# Editing a minibinder against inosine-5'-monophosphate dehydrogenase

The target is inosine-5'-monophosphate dehydrogenase from Dissulfuribacter thermophilus.

Target sequence: MGVGEICNREVVIVAPEESVLTATRLMKNHSVGCLVVIKDERPVGILTDRDIAIRVVASSLNPEQTIVQEVMSSKLVKIREDQGIGDTIRLMRSASVRRIPVVSDKDDSLVGIITLDDLLDLIAEEMDELVKLIRRQQAQSFRV

Starting binder: SFFDSLSDEELAELLRRRHPRRAEELVERLRREGETDFFENPEVREKLSYFRILMSIEESSGQ

Backbone model:
């Protein structure tokens, strides 16, 4: 199963030249803590509410006059939609990130976003289903 | 790390406590059968290994 099948496709995006004020309002209006920064239909970074708190507010920058590109996380970590959850988990660990944009296998365009919490929820759900399967197999007579 | 020290049974119980609505059957299995063949199942071990890694990421990110 590829992560494109389980990622959140309702991703809020922003252009790198938009103001931080606009980006902050997008986070507020859509109730998200993270935006994927898109240039030419491809992810080029991620902007989080923590980035704004640390890099804009703590630095006394004016959010109307600061642009997303200046303060975003430009360490681009991405995963293709056909890659599995194992690859995704290992990438989160090695890159020390909790959120990864999922991109198209064909053209690197944004498909969605996958998060640590999404994967925790998925593992719990899959374990529950696996337990049910094991019980059904144990309850059935085994025949040659 | 702390999560590396947990047994598969302890890790499964932690998974249940964290996600009770999604792991209801796991609790019943652990208490009824005492984990004999369940924890030898390769898919169970794979999912617990993923959970162990995810918990370690969450711990190190300052939650």
């Amino acid at each position: 199963m590829g992560v494109g099948e389980i990622c959140n496709r309702e991703v809020v995006i922003v252009a790198p030249e938009e103001s931080v004020l606009t980006a902050t309002r997008l986070m507020k209006n859509h109730s998200v803590g993270c935006l994927v920064v898109i240039k030419d239909e491809r992810p080029v970074g991620i902007l989080t509410d923590r980035d704004i708190a640390i890099r804009v507010v703590a630095s006394s920058l004016n959010p109307e006059q600061t642009i997303v590109q200046e303060v975003m996380s430009s360490k681009l970590v991405k995963i293709r939609e056909d890659q599995g959850i194992g690859d995704t988990i290992r990438l989160m660990r090695s890159a020390s990130v909790r959120r990864i944009p999922v991109v198209s296998d064909k053209d690197d365009s944004l498909v969605g976003i996958i998060t640590l919490d999404d994967l925790l929820d998925l593992i719990a759900e899959e374990m529950d289903e696996l337990v049910k399967l094991i019980r059904r197999q144990q309850a059935q007579s085994f025949r040659v | 790390s702390f999560f590396d020290s947990l047994s598969d049974e302890e890790l499964a119980e932690l998974l249940r406590r964290r996600h009770p609505r999604r792991a209801e059957e796991l609790v019943e299995r652990l208490r009824r059968e005492g984990e004999t063949d369940f924890f030898e199942n390769p898919e169970v071990r794979e999912k617990l290994s993923y959970f162990r890694i995810l918990m370690s990421i969450e711990e190190s990110s300052g939650q």

All structures and binding changes here come from computer predictions, not measurements.

## Gln63 to Tyr

Q: I need a binder at least as good as the baseline, the best design so far. Does Gln63 to Tyr clear that bar?

A: No, it is predicted to fall short. Gln63, the binder's last residue, lies against the target's Arg98 and hydrogen-bonds to it. Tyrosine keeps a backbone hydrogen bond there but packs on the target's Arg50 instead. The binder's Ser61 also loses its hydrogen bond to Arg98, so the ring may unsettle the tail.

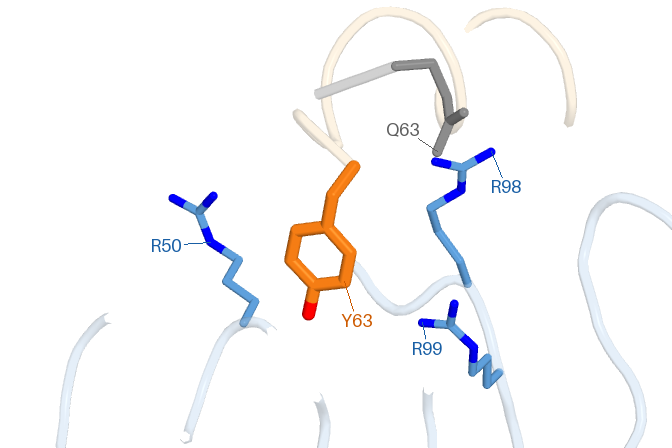
Gln63 to Tyr near the target's Arg50, Arg98 and Arg99, with the old binder overlaid on the new pose, the old side chain gray, the new one orange and target residues blue. Here and below, any dashes link polar atoms that lie close in one sampled model; the text counts only contacts that most of the models share.

## Phe38 to Met and Val44 to Tyr

Q: Would Phe38 to Met with Val44 to Tyr hurt the binder's grip?

A: Yes, predicted binding weakens. Met38, in helix 3, keeps phenylalanine's contacts with the target's Val131 and Ile134. Tyr44, in helix 4, adds Val131 to valine's contacts with the target's Met127 and Leu130. Meanwhile the binder's Glu25 stops packing on the target's Asp128, Val131 and Lys132. Crowding is possible, but neither edit can be singled out.

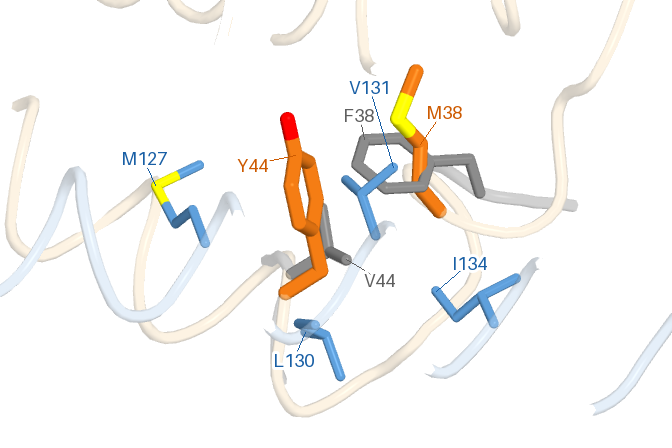
Phe38 to Met and Val44 to Tyr beside the target's Met127, Leu130, Val131 and Ile134.

## Glu43 to Asp

Q: How does Glu43 to Asp affect recognition of the target?

A: Predicted recognition looks essentially the same, and the baseline stays. Both acids pack from helix 4 against the target's Leu130, although the binder's Glu25 slips off the target's Asp128. Shortening the side chain still leaves a charge beside a hydrophobic residue, which may be why little changes.

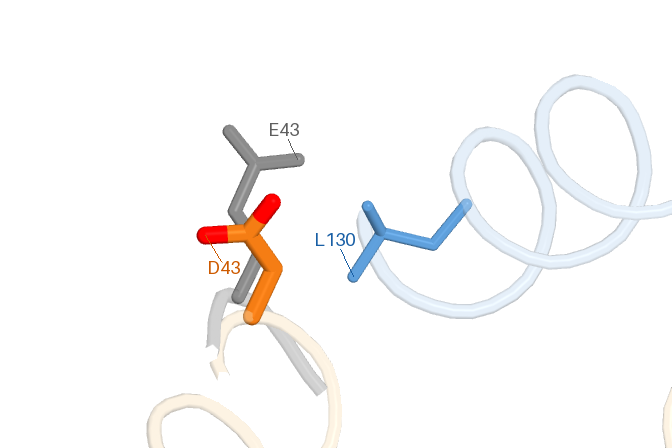
Glu43 to Asp beside the target's Leu130.

## Tyr50 to Arg and Leu54 to Ala

Q: Does Tyr50 to Arg with Leu54 to Ala at least match the baseline?

A: No, it is predicted to fall far short. In the baseline, these helix 4 residues cover a largely hydrophobic surface. Tyr50 meets the target's Ile85, Gly86, Ile89 and Ile123, while Leu54 meets its Ile89, Leu116, Leu119 and Leu120. The variant cannot be placed reliably, so its contacts are unknown. Lost nonpolar packing is a plausible cause.

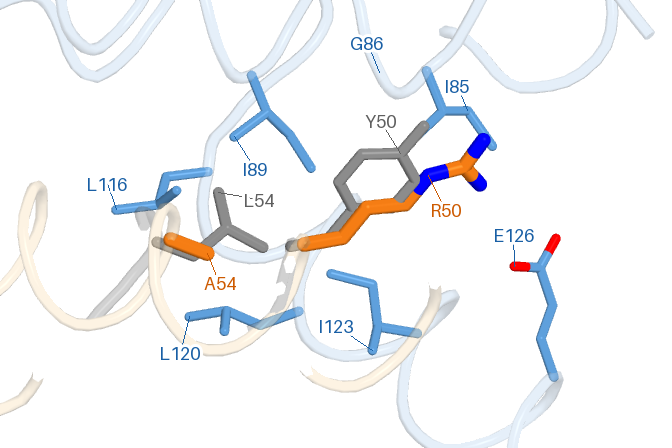
Tyr50 to Arg and Leu54 to Ala with the target's Ile85, Gly86, Ile89, Leu116, Leu120, Ile123 and Glu126.

## Leu54 to Ile

Q: Would Leu54 to Ile loosen the binder's hold?

A: Yes, the modelled hold weakens. Isoleucine touches the same target residues as leucine, but the binder's Glu58, a turn along the helix, loses its salt bridge to the target's Arg98. Isoleucine branches closer to the backbone, so this site may be sensitive to shape as well as hydrophobicity.

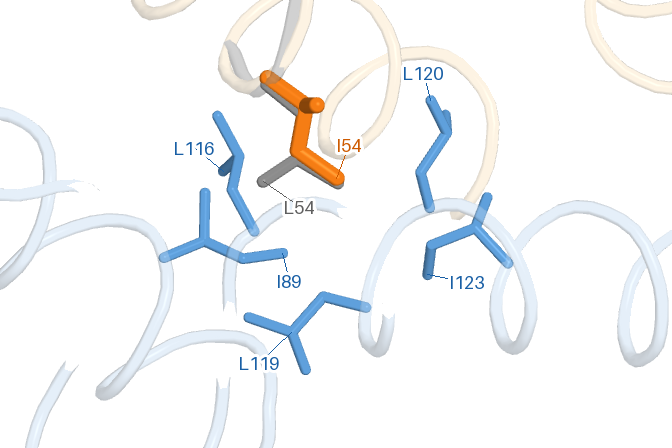
Leu54 to Ile among the target's Ile89, Leu116, Leu119, Leu120 and Ile123.

## Tyr50 to Arg

Q: What does Tyr50 to Arg alone do to recognition?

A: Computed recognition is about the same, so the baseline keeps tyrosine. Of the ring's contacts, arginine retains only the target's Ile89, perhaps through its long aliphatic stem. This tolerance suggests that the earlier paired loss came from Leu54 to Ala, alone or in combination.

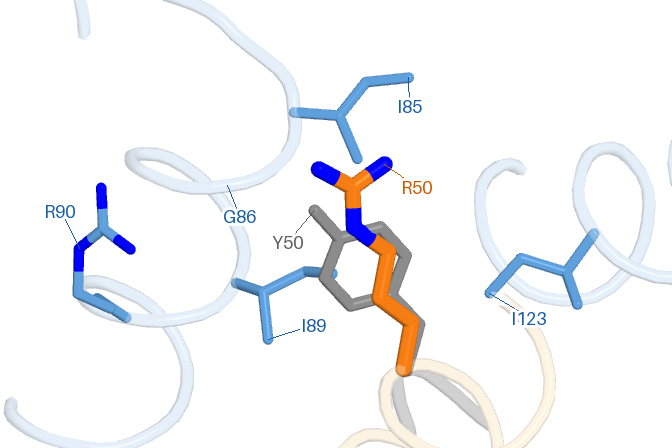
Tyr50 to Arg near the target's Ile85, Gly86, Ile89, Arg90 and Ile123.

## His19 to Phe

Q: Does His19 to Phe meet the baseline's standard?

A: Yes, it is predicted to surpass it, and becomes the new baseline. His19, in the loop after helix 1, packs on the target's Leu120, Asp121 and Ala124 and hydrogen-bonds to Asp121. Phenylalanine keeps the packing without the bond, and the binder's Leu26 leaves the target's Met127. A nonpolar ring probably suits Leu120 and Ala124 well enough to outweigh those losses.

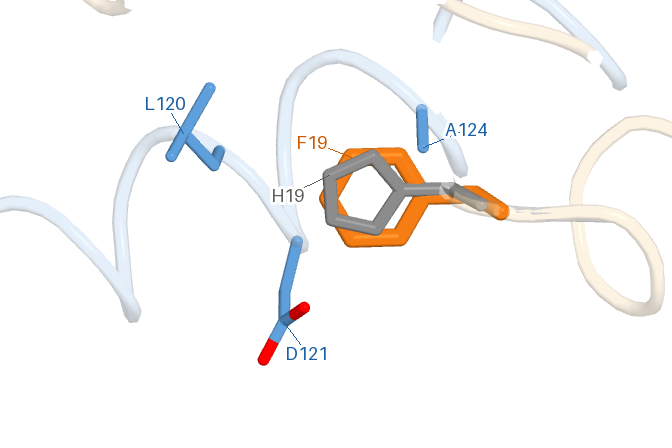
His19 to Phe against the target's Leu120, Asp121 and Ala124.

## Ser61 to Trp

Q: Would Ser61 to Trp weaken the grip?

A: No, binding is expected to hold steady, and the edit is not kept. In the binder's tail, serine packs on and hydrogen-bonds to the target's Arg98. Tryptophan only packs there. Aromatic rings pair well with arginine, which may offset the missing bond.

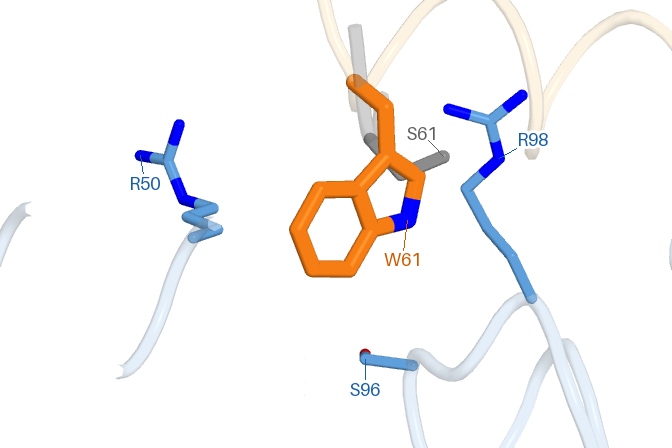
Ser61 to Trp near the target's Arg50, Ser96 and Arg98.

## Glu28 to Ser and Asn41 to Phe

Q: Could you explain the effect of Glu28 to Ser with Asn41 to Phe on recognition?

A: Predicted recognition hardly moves, and neither edit is carried forward. Position 28, in helix 2, only grazes the target's Arg135 with either side chain. In the loop before helix 4, Phe41 packs on the target's Ile134, which asparagine just brushes. The added hydrophobic contact brings this pair no evident gain.

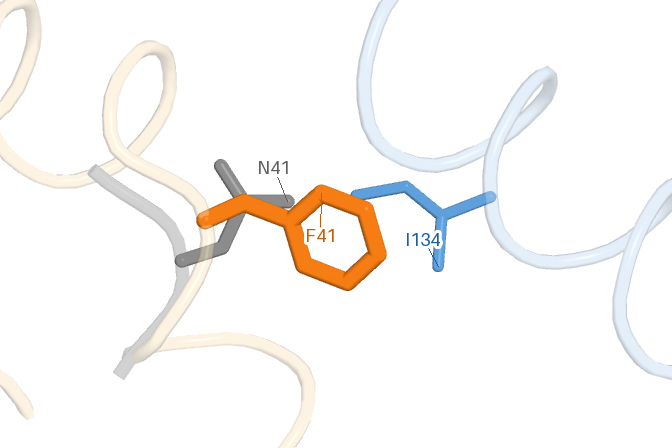
Asn41 to Phe beside the target's Ile134.

## Ile53 to Leu

Q: Is Ile53 to Leu at least as good as the baseline?

A: No, the prediction puts it behind. Both isomers pack from helix 4 on the target's Ile89 and Arg93. The binder even gains contacts elsewhere, including Leu26 with the target's Met127 and Lys47 with its Ile123. The contacts do not explain this decline.

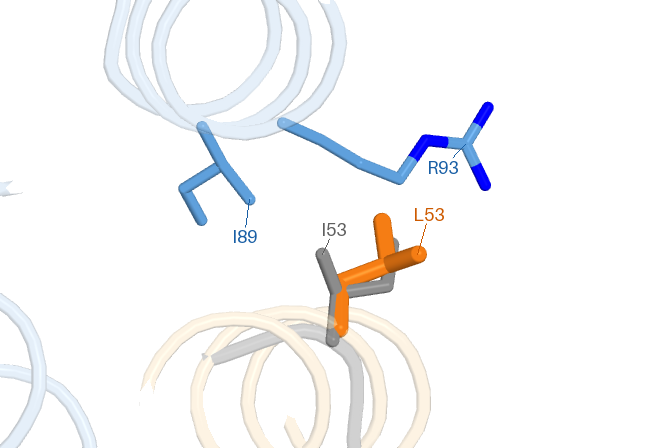
Ile53 to Leu against the target's Ile89 and Arg93.

## Ile57 to Ser

Q: Would Ile57 to Ser cost the binder any grip?

A: Yes, predicted binding weakens sharply. Ile57, late in helix 4, nestles against the target's Met92, Arg93 and Leu116. No dependable arrangement emerges for the serine variant. A small polar side chain probably cannot fill the space that isoleucine occupies.

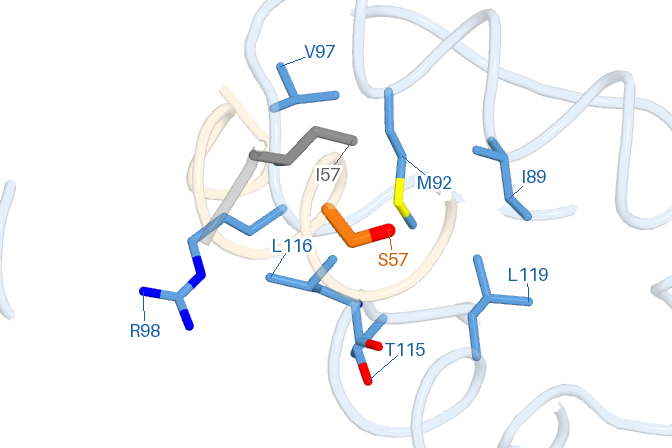
Ile57 to Ser, overlaid on the earlier design's pose, with the target's Ile89, Met92, Val97, Arg98, Thr115, Leu116 and Leu119.

## Arg29 to Ala and Glu43 to Leu

Q: How do Arg29 to Ala and Glu43 to Leu together affect recognition?

A: Modelled recognition improves, and both edits enter the baseline. In helix 2, position 29 gives up its hydrogen bond to the target's Gln138 and merely skims its Arg135. Leu43 packs on the target's Leu130 as glutamate did, while the binder's Lys47 moves off that leucine. Leucine may be a better partner for Leu130 than either acid, and removing arginine may ease repulsion near Arg135. Neither edit is tested alone, so the credit belongs to the pair.

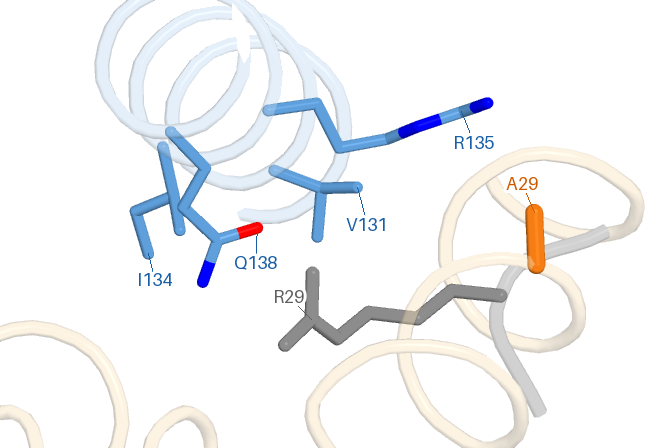
Arg29 to Ala near the target's Val131, Ile134, Arg135 and Gln138.

## Gly62 to Tyr

Q: Does Gly62 to Tyr keep up with the baseline?

A: Yes, it is predicted to roughly match it, so the baseline is unchanged. This tail position makes only glancing contact with the target's Arg98 before and after. The ring seems to find little to pack against.

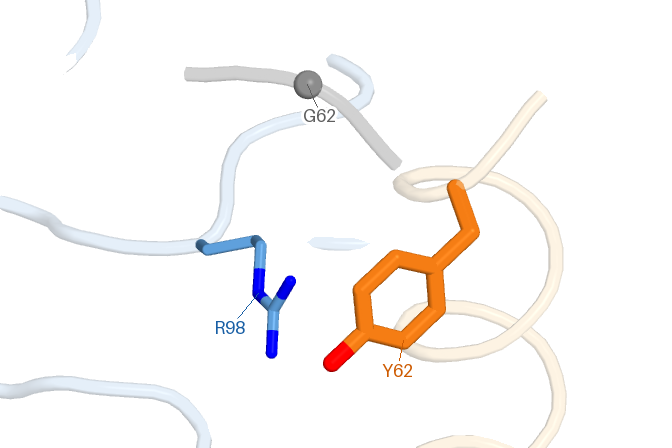
Gly62 to Tyr near the target's Arg98, with the old binder overlaid on the new pose.

## Leu54 to Ala and Glu58 to Leu

Q: Would Leu54 to Ala with Glu58 to Leu harm binding?

A: Yes, computed binding drops steeply. Ala54 still touches the target's Ile89 and Leu120 but no longer reaches its Leu116 or Leu119. Leu58 stays on Leu116 and removes a like charge near the target's Asp117, but forfeits the salt bridge to its Arg98. Other contacts go too, including the salt bridge from the binder's Arg22 to the target's Asp121. A cavity at position 54 would fit the earlier results, though either edit could contribute.

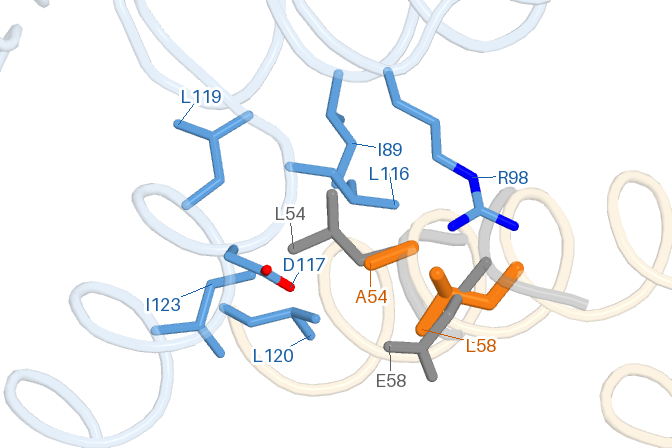
Leu54 to Ala and Glu58 to Leu with the target's Ile89, Arg98, Leu116, Asp117, Leu119, Leu120 and Ile123.

## Lys47 to Phe

Q: What happens to recognition with Lys47 to Phe?

A: Predicted recognition suffers. Lys47, in helix 4, packs on the target's Glu126 and Met127 and forms a salt bridge with Glu126. Phenylalanine keeps Met127 and trades Glu126 for the target's Ile123, and the binder shifts. Its Asp4 and Arg21 form new salt bridges with the target's Arg93 and Asp128, respectively, but these apparently cannot compensate. The binder's Leu15 leaves the target's Ala124, Phe19 leaves its Asp121, and Arg22 loses its salt bridge there.

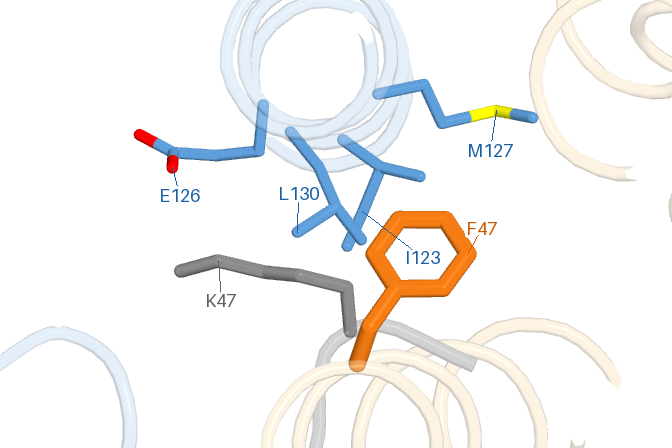
Lys47 to Phe beside the target's Ile123, Glu126, Met127 and Leu130.

## Lys47 to Tyr

Q: Does Lys47 to Tyr clear the bar set by the baseline?

A: No, it is predicted to fall far below it. Like phenylalanine, tyrosine packs on the target's Ile123 and Met127 and cannot form the salt bridge to its Glu126. The binder's Leu15, Phe19 and Arg22 suffer the same losses, with Arg22 moving toward the target's Ala124, Met127 and Asp128. Both results suggest that a flexible, positive side chain suits this site, though the contacts leave tyrosine's larger penalty unexplained.

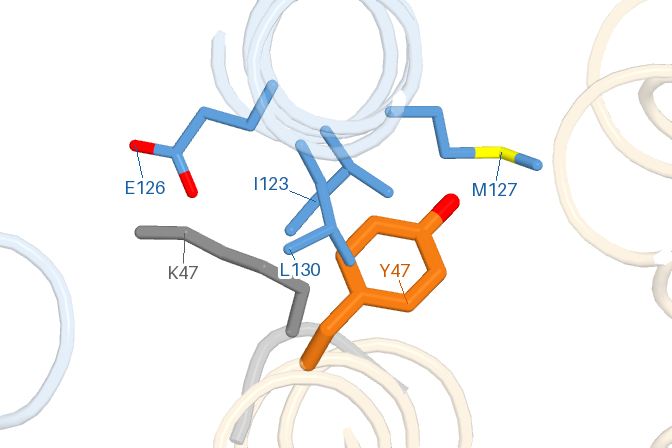
Lys47 to Tyr beside the target's Ile123, Glu126, Met127 and Leu130.

## What this target wants from a binder

The best design carries His19 to Phe, Arg29 to Ala and Glu43 to Leu. It is predicted to bind far better than the starting binder, with a confidently modelled interface.

Final sequence: SFFDSLSDEELAELLRRRFPRRAEELVEALRREGETDFFENPLVREKLSYFRILMSIEESSGQ

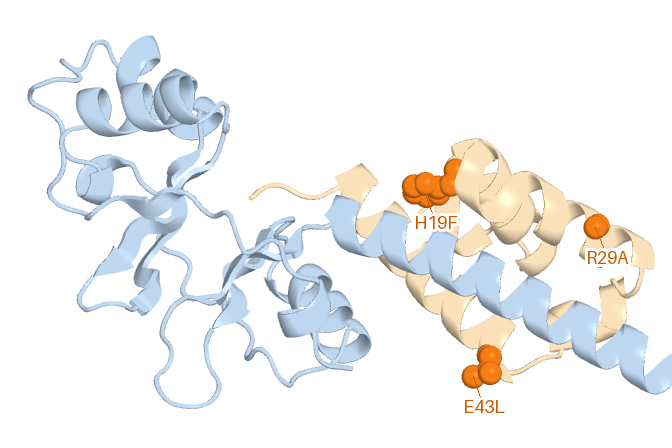
The final complex, with the target pale blue, the binder pale orange and side chains that differ from the start as orange spheres.

The predictions favor a closely fitted hydrophobic face on the binder's helix 4. Leu54 and Ile57 cover the target's patch around Ile89, Met92, Leu116, Leu119 and Leu120, with Ile53 alongside. Further along, the binder's Phe38, Leu43, Val44 and Leu48 cover the target's Met127, Leu130, Val131 and Ile134. At binder position 19, a nonpolar ring is preferred against the target's Leu120 and Ala124.

They also favor keeping complementary charges beside this face, with the binder's Lys47 at the target's Glu126, Glu58 at its Arg98 and Arg22 at its Asp121. Binder positions 50, 61 and 62 tolerate the single edits tried, without gain.

The predictions argue against small side chains at binder positions 54 and 57, aromatic rings at 47 and tyrosine at 63. Even swapping leucine and isoleucine at 53 or 54 is disfavored, so matching hydrophobicity alone appears insufficient.